Mutating an antibody Fv against the flagellar rod protein FlaI

The target was the flagellar rod protein FlaI from Vibrio sp. 10N.286.49.B3.

Target sequence: MDELNQLRDLDHQLMTKLHQSEINSEEISVLVDTREQRLNSILSKLAQDPSLKSCPQWHEAVVRTKTLLELMESETQRAGQALVKYRHGNKSVQQYKKFL

Starting VH and VL, each numbered sequentially: VH: EVQLLESGPELVRLGASVKVSCKASGYTFTDGSIYWVKQSHGKSLEWIGYINVGKGYISYNQKFKGKATLTVDKSSSTAFMHLNSLTSEDSAVYYCARKLYDSDSGEEDFYWGQGTSVTVSS VL: DIVMTQAAPSVPVTPGESVSISCRSSKSFSISLGLTLLYWFLQRPGQSPQLLIYRNSNRASGVPDRFSGSGSGTAFTLRISKVEAEDVGVYYCMQDLLDPDTFGGGTKLDVK

Here is the predicted structure of the unmutated complex.
Amino acid sequence: MDELNQLRDLDHQLMTKLHQSEINSEEISVLVDTREQRLNSILSKLAQDPSLKSCPQWHEAVVRTKTLLELMESETQRAGQALVKYRHGNKSVQQYKKFL
Amino acid sequence: EVQLLESGPELVRLGASVKVSCKASGYTFTDGSIYWVKQSHGKSLEWIGYINVGKGYISYNQKFKGKATLTVDKSSSTAFMHLNSLTSEDSAVYYCARKLYDSDSGEEDFYWGQGTSVTVSS
Amino acid sequence: DIVMTQAAPSVPVTPGESVSISCRSSKSFSISLGLTLLYWFLQRPGQSPQLLIYRNSNRASGVPDRFSGSGSGTAFTLRISKVEAEDVGVYYCMQDLLDPDTFGGGTKLDVK
């Protein structure tokens, strides 16, 4: 529960950064890494106790994740090389592929 | 090594009941849930429900409410599924399963029992 | 419930060739961005299912790299390159995003 609220807050930070006129690829990479760590913890708890899928915060996270992906895809086209470098160079290629 | 060992095949009459067991080993039984899956002949897999062993929380797929009852015996590390009022539609192979998620690596796995064949005779 | 559809009930293949198995979901929202909770299982004849792919594109432990998953939105694909005889069986997709978890109808890989 608390982790879903932390994910929400982190996702709002990520959306804010992606809306800035100049995107800092290092800041995005840090937020994405933190998001993956948070999500891994949440998914581990869901595997142990699937009743968490019934809470409203889970449904909100599902909807918000779709919105965030659409924003990242839109900003990737606009931001060019900075986000291409993020895809291939800052963190695990696997982490990036999970979001696309 | 995680293992789920199910009880043997059952031949039962219409209207009777059956209880399938699933004995777990190789992990702490109270850590996580046991899932139950139905596979009818010529049909796909369907989730019946799950039971969180440590917390005792039970969730059923709406389709199986009233048909299936899930329980555990922590002292024997065994999960049970009871099916009542059997019809020919209940003839199937029934699996228990356990999902693993490594929070550090993000690696997942699924462990399945060998399946229990239940045949409902008219 | 999310309905998972595997349109092909079987796919013939010759050993050494590549094959793709398709799966579509019924809901309009995408399974995406760390929440692509789409799974592929293989059930060989007479055996329990085994996990091949978790979260769309990750191979489970011990699964050869000739198996790969991809897709987004409502359309997903399992690709098997250089099919081997032991790859015979029924392949199921499954979603674990919303209760109840649901499986596709299965696609039998008919080797030869």

All structures and binding effects described here were computed, and none has been checked by experiment.

Round 1 introduced VH G32V in CDR-H1, where the glycine only grazed target Q48. Predicted binding stayed about the same, and the starting design was retained. Valine also just brushed Q48, so its added bulk apparently found little to rest against.

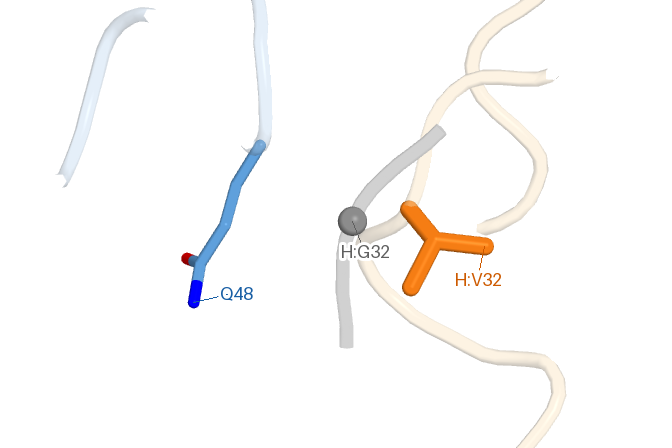
VH G32V near target Q48, with the old side chain in gray, the new one in orange and target residues in blue. In every panel, a dashed line is a polar contact in that particular model; the discussion ignores those that don't recur across predictions.

Round 2 tried VL R55Y in CDR-L2, replacing an arginine in marginal contact with target L43 and K98. The variant was expected to be a weaker binder and was dropped. It could not be placed reliably on the target, so the contacts offered no explanation.

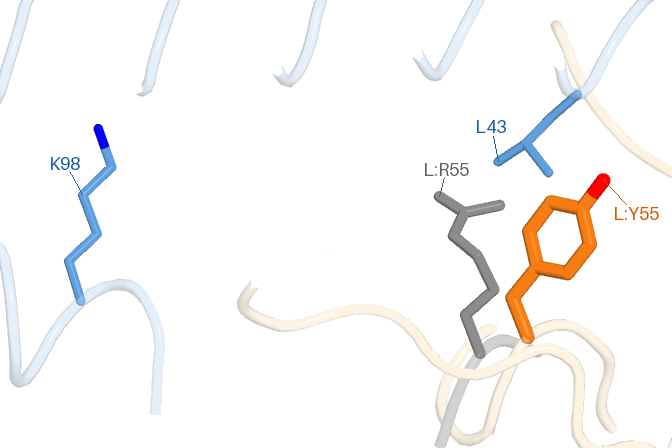
VL R55Y with target L43 and K98.

In round 3, VH N52D changed a CDR-H2 asparagine that hydrogen-bonded to the backbone of target Q48. A weaker binder was expected, and asparagine stayed. The modeled binding position was uncertain, but aspartate lacks the amide that can donate a hydrogen bond to a backbone carbonyl, which may have mattered.

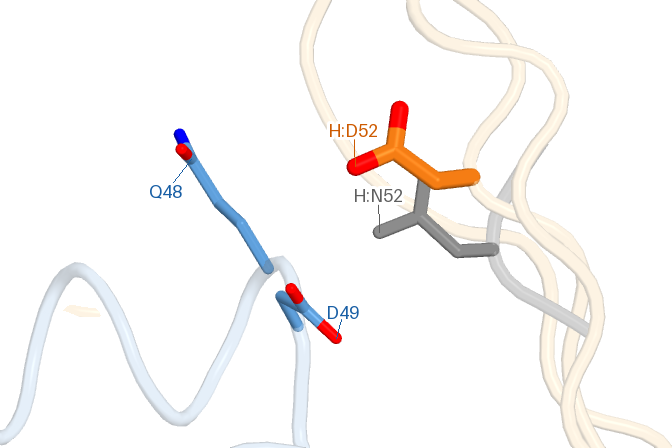
VH N52D with target Q48 and D49.

Round 4 made VL L33P in CDR-L1. The leucine lay against target R35, T65, L68, L69 and M72, and its backbone hydrogen-bonded to R35. This variant was expected to be a stronger binder and became the best design so far. Proline kept the contact with target L69 and traded the rest for Q95, Y96 and F99. Elsewhere, VL S32 gained a hydrogen bond to target E36, VL L35 reached target L43, and VH S33 met target P50. The proline ring may have suited the aromatic patch while holding the loop in a shape that helped its neighbors.

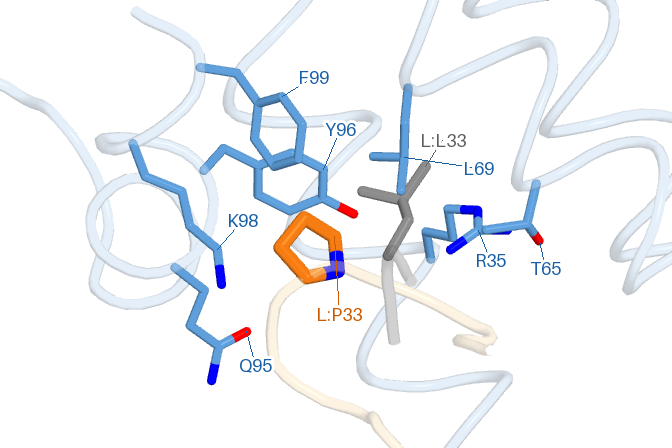
VL L33P with target residues including R35, L69, Y96 and F99.

Round 5 tested VH Y57N in CDR-H2, where the tyrosine now only skimmed target D49 and S51. The result was expected to be a stronger binder, and the mutation was carried forward. Asparagine hydrogen-bonded to target D49, and VH N52 settled against that residue too. A short polar side chain probably served this acidic loop position better than a loosely placed ring.

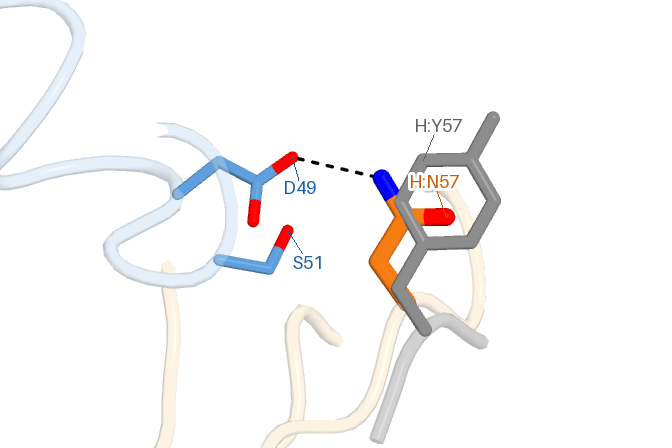
VH Y57N with target D49 and S51.

In round 6, VH Y101F altered a CDR-H3 tyrosine that hydrogen-bonded to target N40 and lay along N40, L43, S44 and A47. Expected binding was essentially unchanged, so tyrosine remained. Phenylalanine lost the hydrogen bond but preserved the packing, suggesting that the ring mattered more than the hydroxyl.

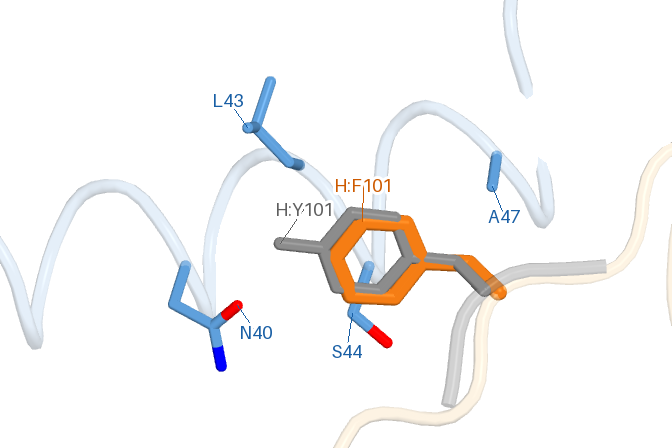
VH Y101F with target N40, L43, S44 and A47.

Round 7 introduced VL S30T in CDR-L1, at a serine that scarcely reached target T65. The variant was expected to bind about as well and was not kept. Threonine touched target L69, but contacts were lost between VH S33 and target P50, VL L35 and target L43, and VL L97 and target W58. The gain and the lost packing may have canceled out.

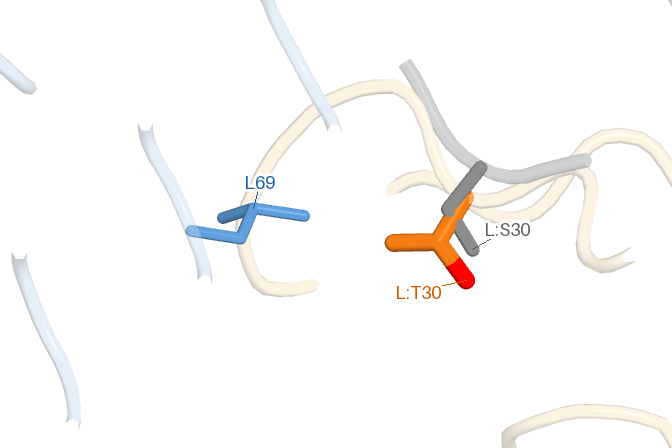
VL S30T with target L69.

Round 8 paired VH G106H in CDR-H3 with VL I31L in CDR-L1. The glycine grazed target N40, while the isoleucine touched target L39, W58 and V62 and made backbone hydrogen bonds to R35 and T65. Together they were expected to give a stronger binder, and both entered the best design so far. Histidine rested against target N40, and leucine kept target R35, L39 and W58 but let go of V62 and T65. Added packing at N40 or a better fit of the leucine could have helped, but neither mutation was tested alone.

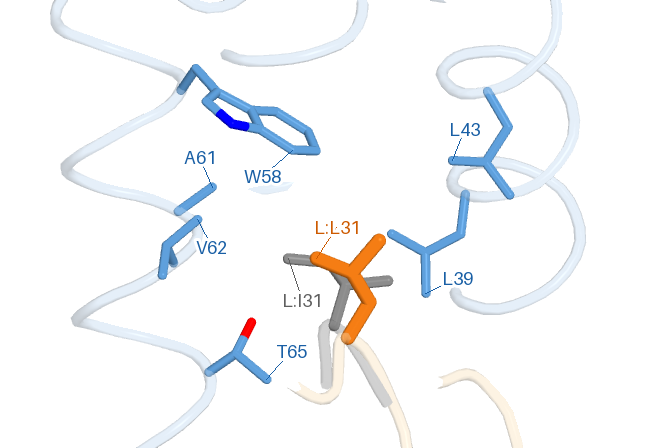
VL I31L with target residues including L39, W58, V62 and T65.

Round 9 applied VH Y101F to this updated design, in which the tyrosine hydrogen-bonded to the backbone of target N40 and covered L43, S44 and A47. A comparable binder was expected, and the mutation was set aside. Phenylalanine retained only target L43 and S44, which again suggested that the hydroxyl was dispensable.

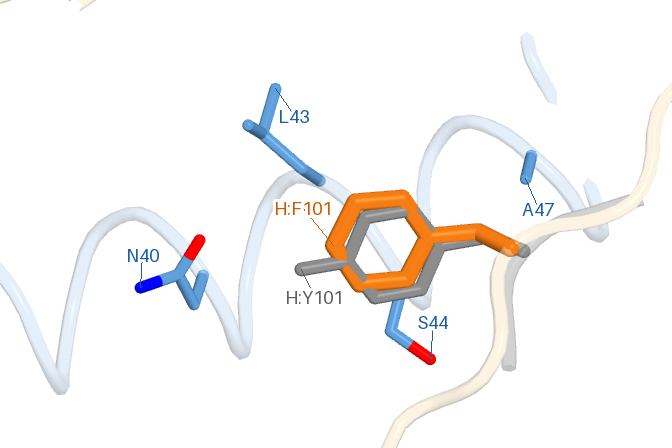
VH Y101F beside target N40, L43, S44 and A47.

Round 10 combined VH Y101F, at that same tyrosine, with VH N52V, at the asparagine that bonded to the target Q48 backbone and touched D49. The pair was expected to make a weaker binder and was discarded. Phenylalanine still touched target L43 and S44, and valine kept D49 but lost the Q48 bond. VH Y50 gained a hydrogen bond to the target S51 backbone and VH K55 a salt bridge to target D49, while VL L98 left target V62. Because VH Y101F alone had been neutral, VH N52V was the likely cause. Like aspartate, valine has no side-chain hydrogen bond donor.

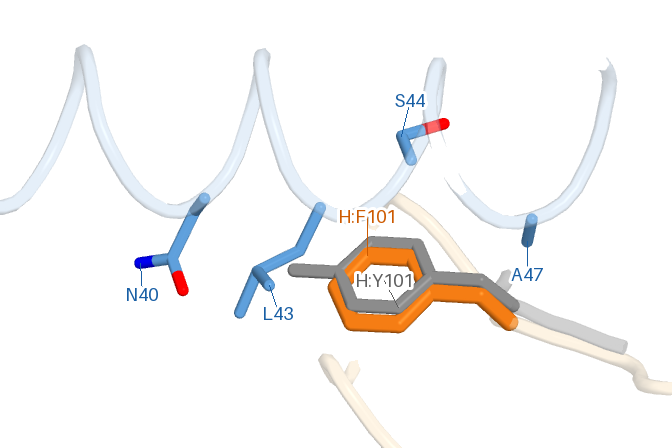
VH Y101F, one mutation of the pair, with target N40, L43, S44 and A47.

In round 11, VH S105T changed a CDR-H3 serine with no lasting target contact. Predicted binding hardly moved, and serine stayed. Threonine found no steady partner either, which probably explained the lack of effect.

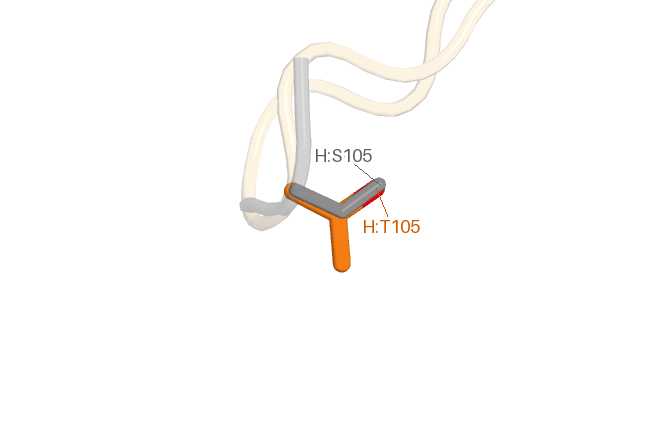
VH S105T, with no target residue close enough to draw.

Round 12 made VH S33L in CDR-H1 together with VH Y101W. The serine bonded to the target Q48 backbone and touched P50, and the tyrosine spanned target N40, L43, S44 and A47. The variant was expected to be a much weaker binder and was dropped. Leucine touched target Q48 and P50, and tryptophan covered L43, S44 and A47, but neither kept its predecessor's hydrogen bond. VH N52, VH K99 and VL L98 lost their packing with target D49, A47 and V62, respectively, although VH Y50 and VL D99 gained hydrogen bonds. The extra bulk may have shifted the interface, with each mutation's share unknown.

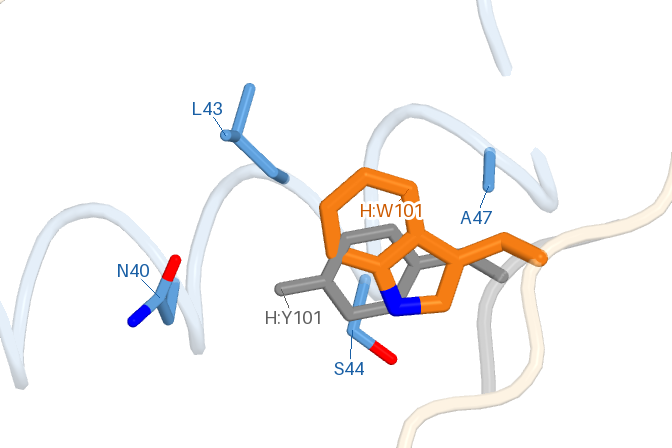
VH Y101W with target N40, L43, S44 and A47.

Round 13 joined VH Y101F to VH S103D in CDR-H3. The tyrosine lay along the target helix as before, and the serine brushed target S44. The design was expected to be a similar binder, so neither mutation was adopted. Phenylalanine touched target L43 and S44, and aspartate hydrogen-bonded to S44. That bond may have been worth little more than the bonds to water it replaced.

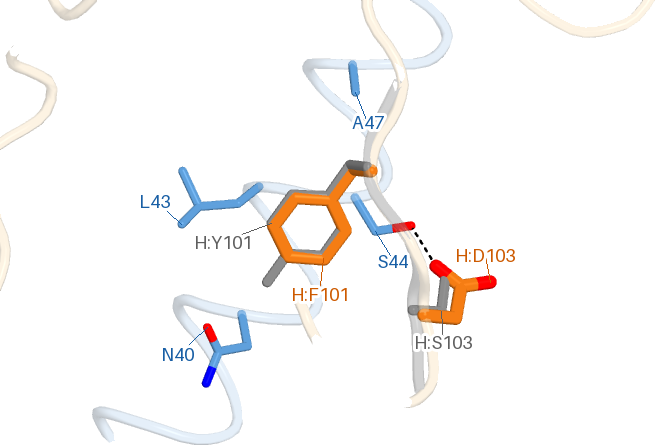
VH Y101F and VH S103D with target N40, L43, S44 and A47.

Round 14 tried VH Y101I with VL L37Y in CDR-L1. Both original residues touched target L43, and the tyrosine also engaged N40, S44 and A47. A much weaker binder was expected, and the pair was rejected. Isoleucine reached only target A47, while the new VL tyrosine touched L43 and L46. Hydrogen bonds appeared elsewhere, but VH S33 lost its bond to target Q48, and VH N52 and VH K99 lost packing. Removing the VH ring, crowding the VL position, or both could have been responsible.

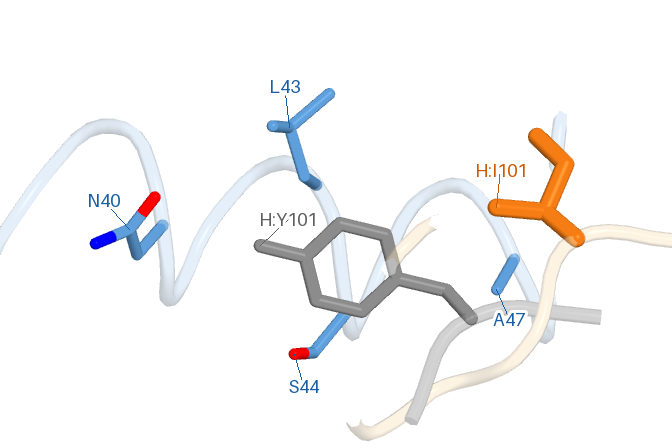
VH Y101I with target N40, L43, S44 and A47.

In round 15, VH S33A trimmed the serine that bonded to the target Q48 backbone and touched P50. Expected binding held level, and serine was retained. Alanine kept target P50 without the hydrogen bond, and VH K99 slipped off target A47. The bond therefore seemed dispensable, at least with a small replacement.

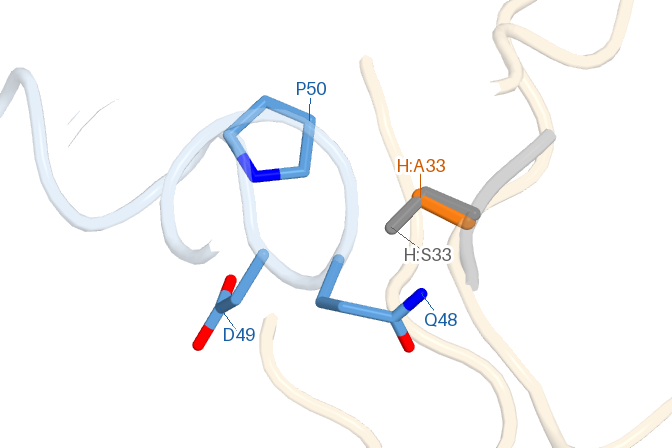
VH S33A with target Q48, D49 and P50.

Round 16 introduced VL S32K in CDR-L1, where the serine hydrogen-bonded to target E36. This variant was expected to be a much weaker binder and was discarded. Lysine formed a salt bridge with target E36 and leaned on target L39, which VL L35 no longer touched. The long, charged side chain may have disturbed hydrophobic packing worth more than the salt bridge.

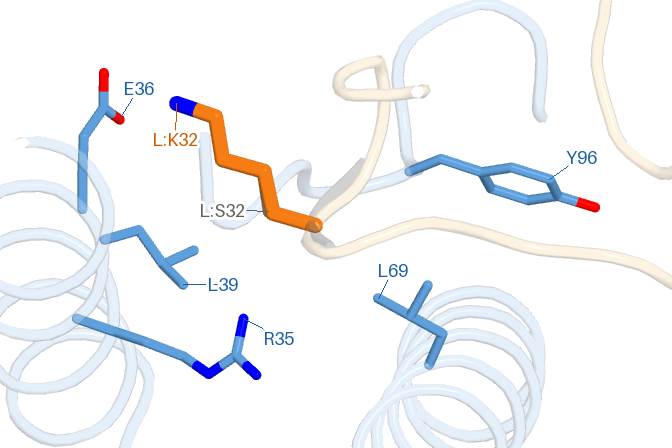
VL S32K with target residues including R35, E36 and L39.

Round 17 combined VH Y35R in CDR-H1 with VH N57S. The tyrosine rested on target P50, and the asparagine hydrogen-bonded to target D49. The variant was expected to bind about equally well and was not kept. Both replacements preserved those contacts, though arginine sat near the like charge of target K53. VH K55 gained a salt bridge to target D49, and VH Y101 lost target A47. Opposing effects may have balanced, but the mutations were not separated.

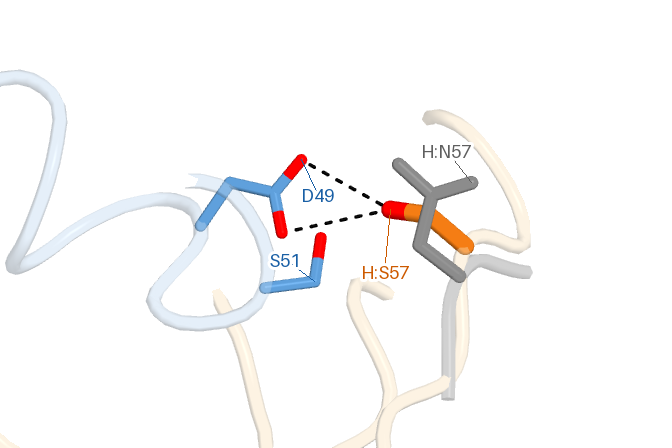
VH N57S with target D49 and S51.

The best design overall carried VH Y57N, VH G106H, VL I31L and VL L33P. It was expected to be a much stronger binder than the start, and its interface was modeled with confidence.

Final sequences: VH: EVQLLESGPELVRLGASVKVSCKASGYTFTDGSIYWVKQSHGKSLEWIGYINVGKGNISYNQKFKGKATLTVDKSSSTAFMHLNSLTSEDSAVYYCARKLYDSDSHEEDFYWGQGTSVTVSS VL: DIVMTQAAPSVPVTPGESVSISCRSSKSFSLSPGLTLLYWFLQRPGQSPQLLIYRNSNRASGVPDRFSGSGSGTAFTLRISKVEAEDVGVYYCMQDLLDPDTFGGGTKLDVK

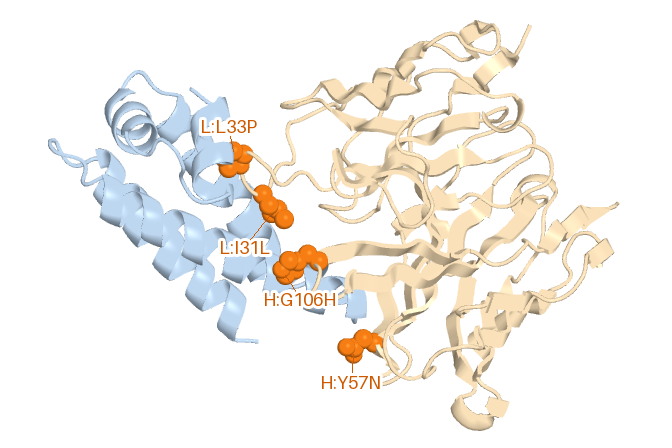
The final complex, with the target in pale blue, the binder in pale orange and side chains that differ from the start as orange spheres.

In VL, the predictions favored a largely hydrophobic CDR-L1, with proline at 33 against target L69, Y96 and F99, and leucines at 31, 35 and 37 over the patch formed by target L39, L43 and W58. They preferred a small serine to lysine at VL 32, even beside acidic target E36. In CDR-L3, VL D96, D99 and D101 paired with target K53, and VL L97 and L98 lay over target W58 and V62, though these positions were never varied.

In VH, the predictions favored asparagine at 52 for the target Q48 backbone and a short polar residue at 57 for target D49. They accepted serine or alanine at VH 33, and tyrosine or phenylalanine at VH 101 against target L43 and S44. Histidine at VH 106, against target N40, was supported only together with VL I31L. They argued against aspartate or valine at VH 52, tyrosine at VL 55, VH S33L combined with VH Y101W, and VH Y101I combined with VL L37Y.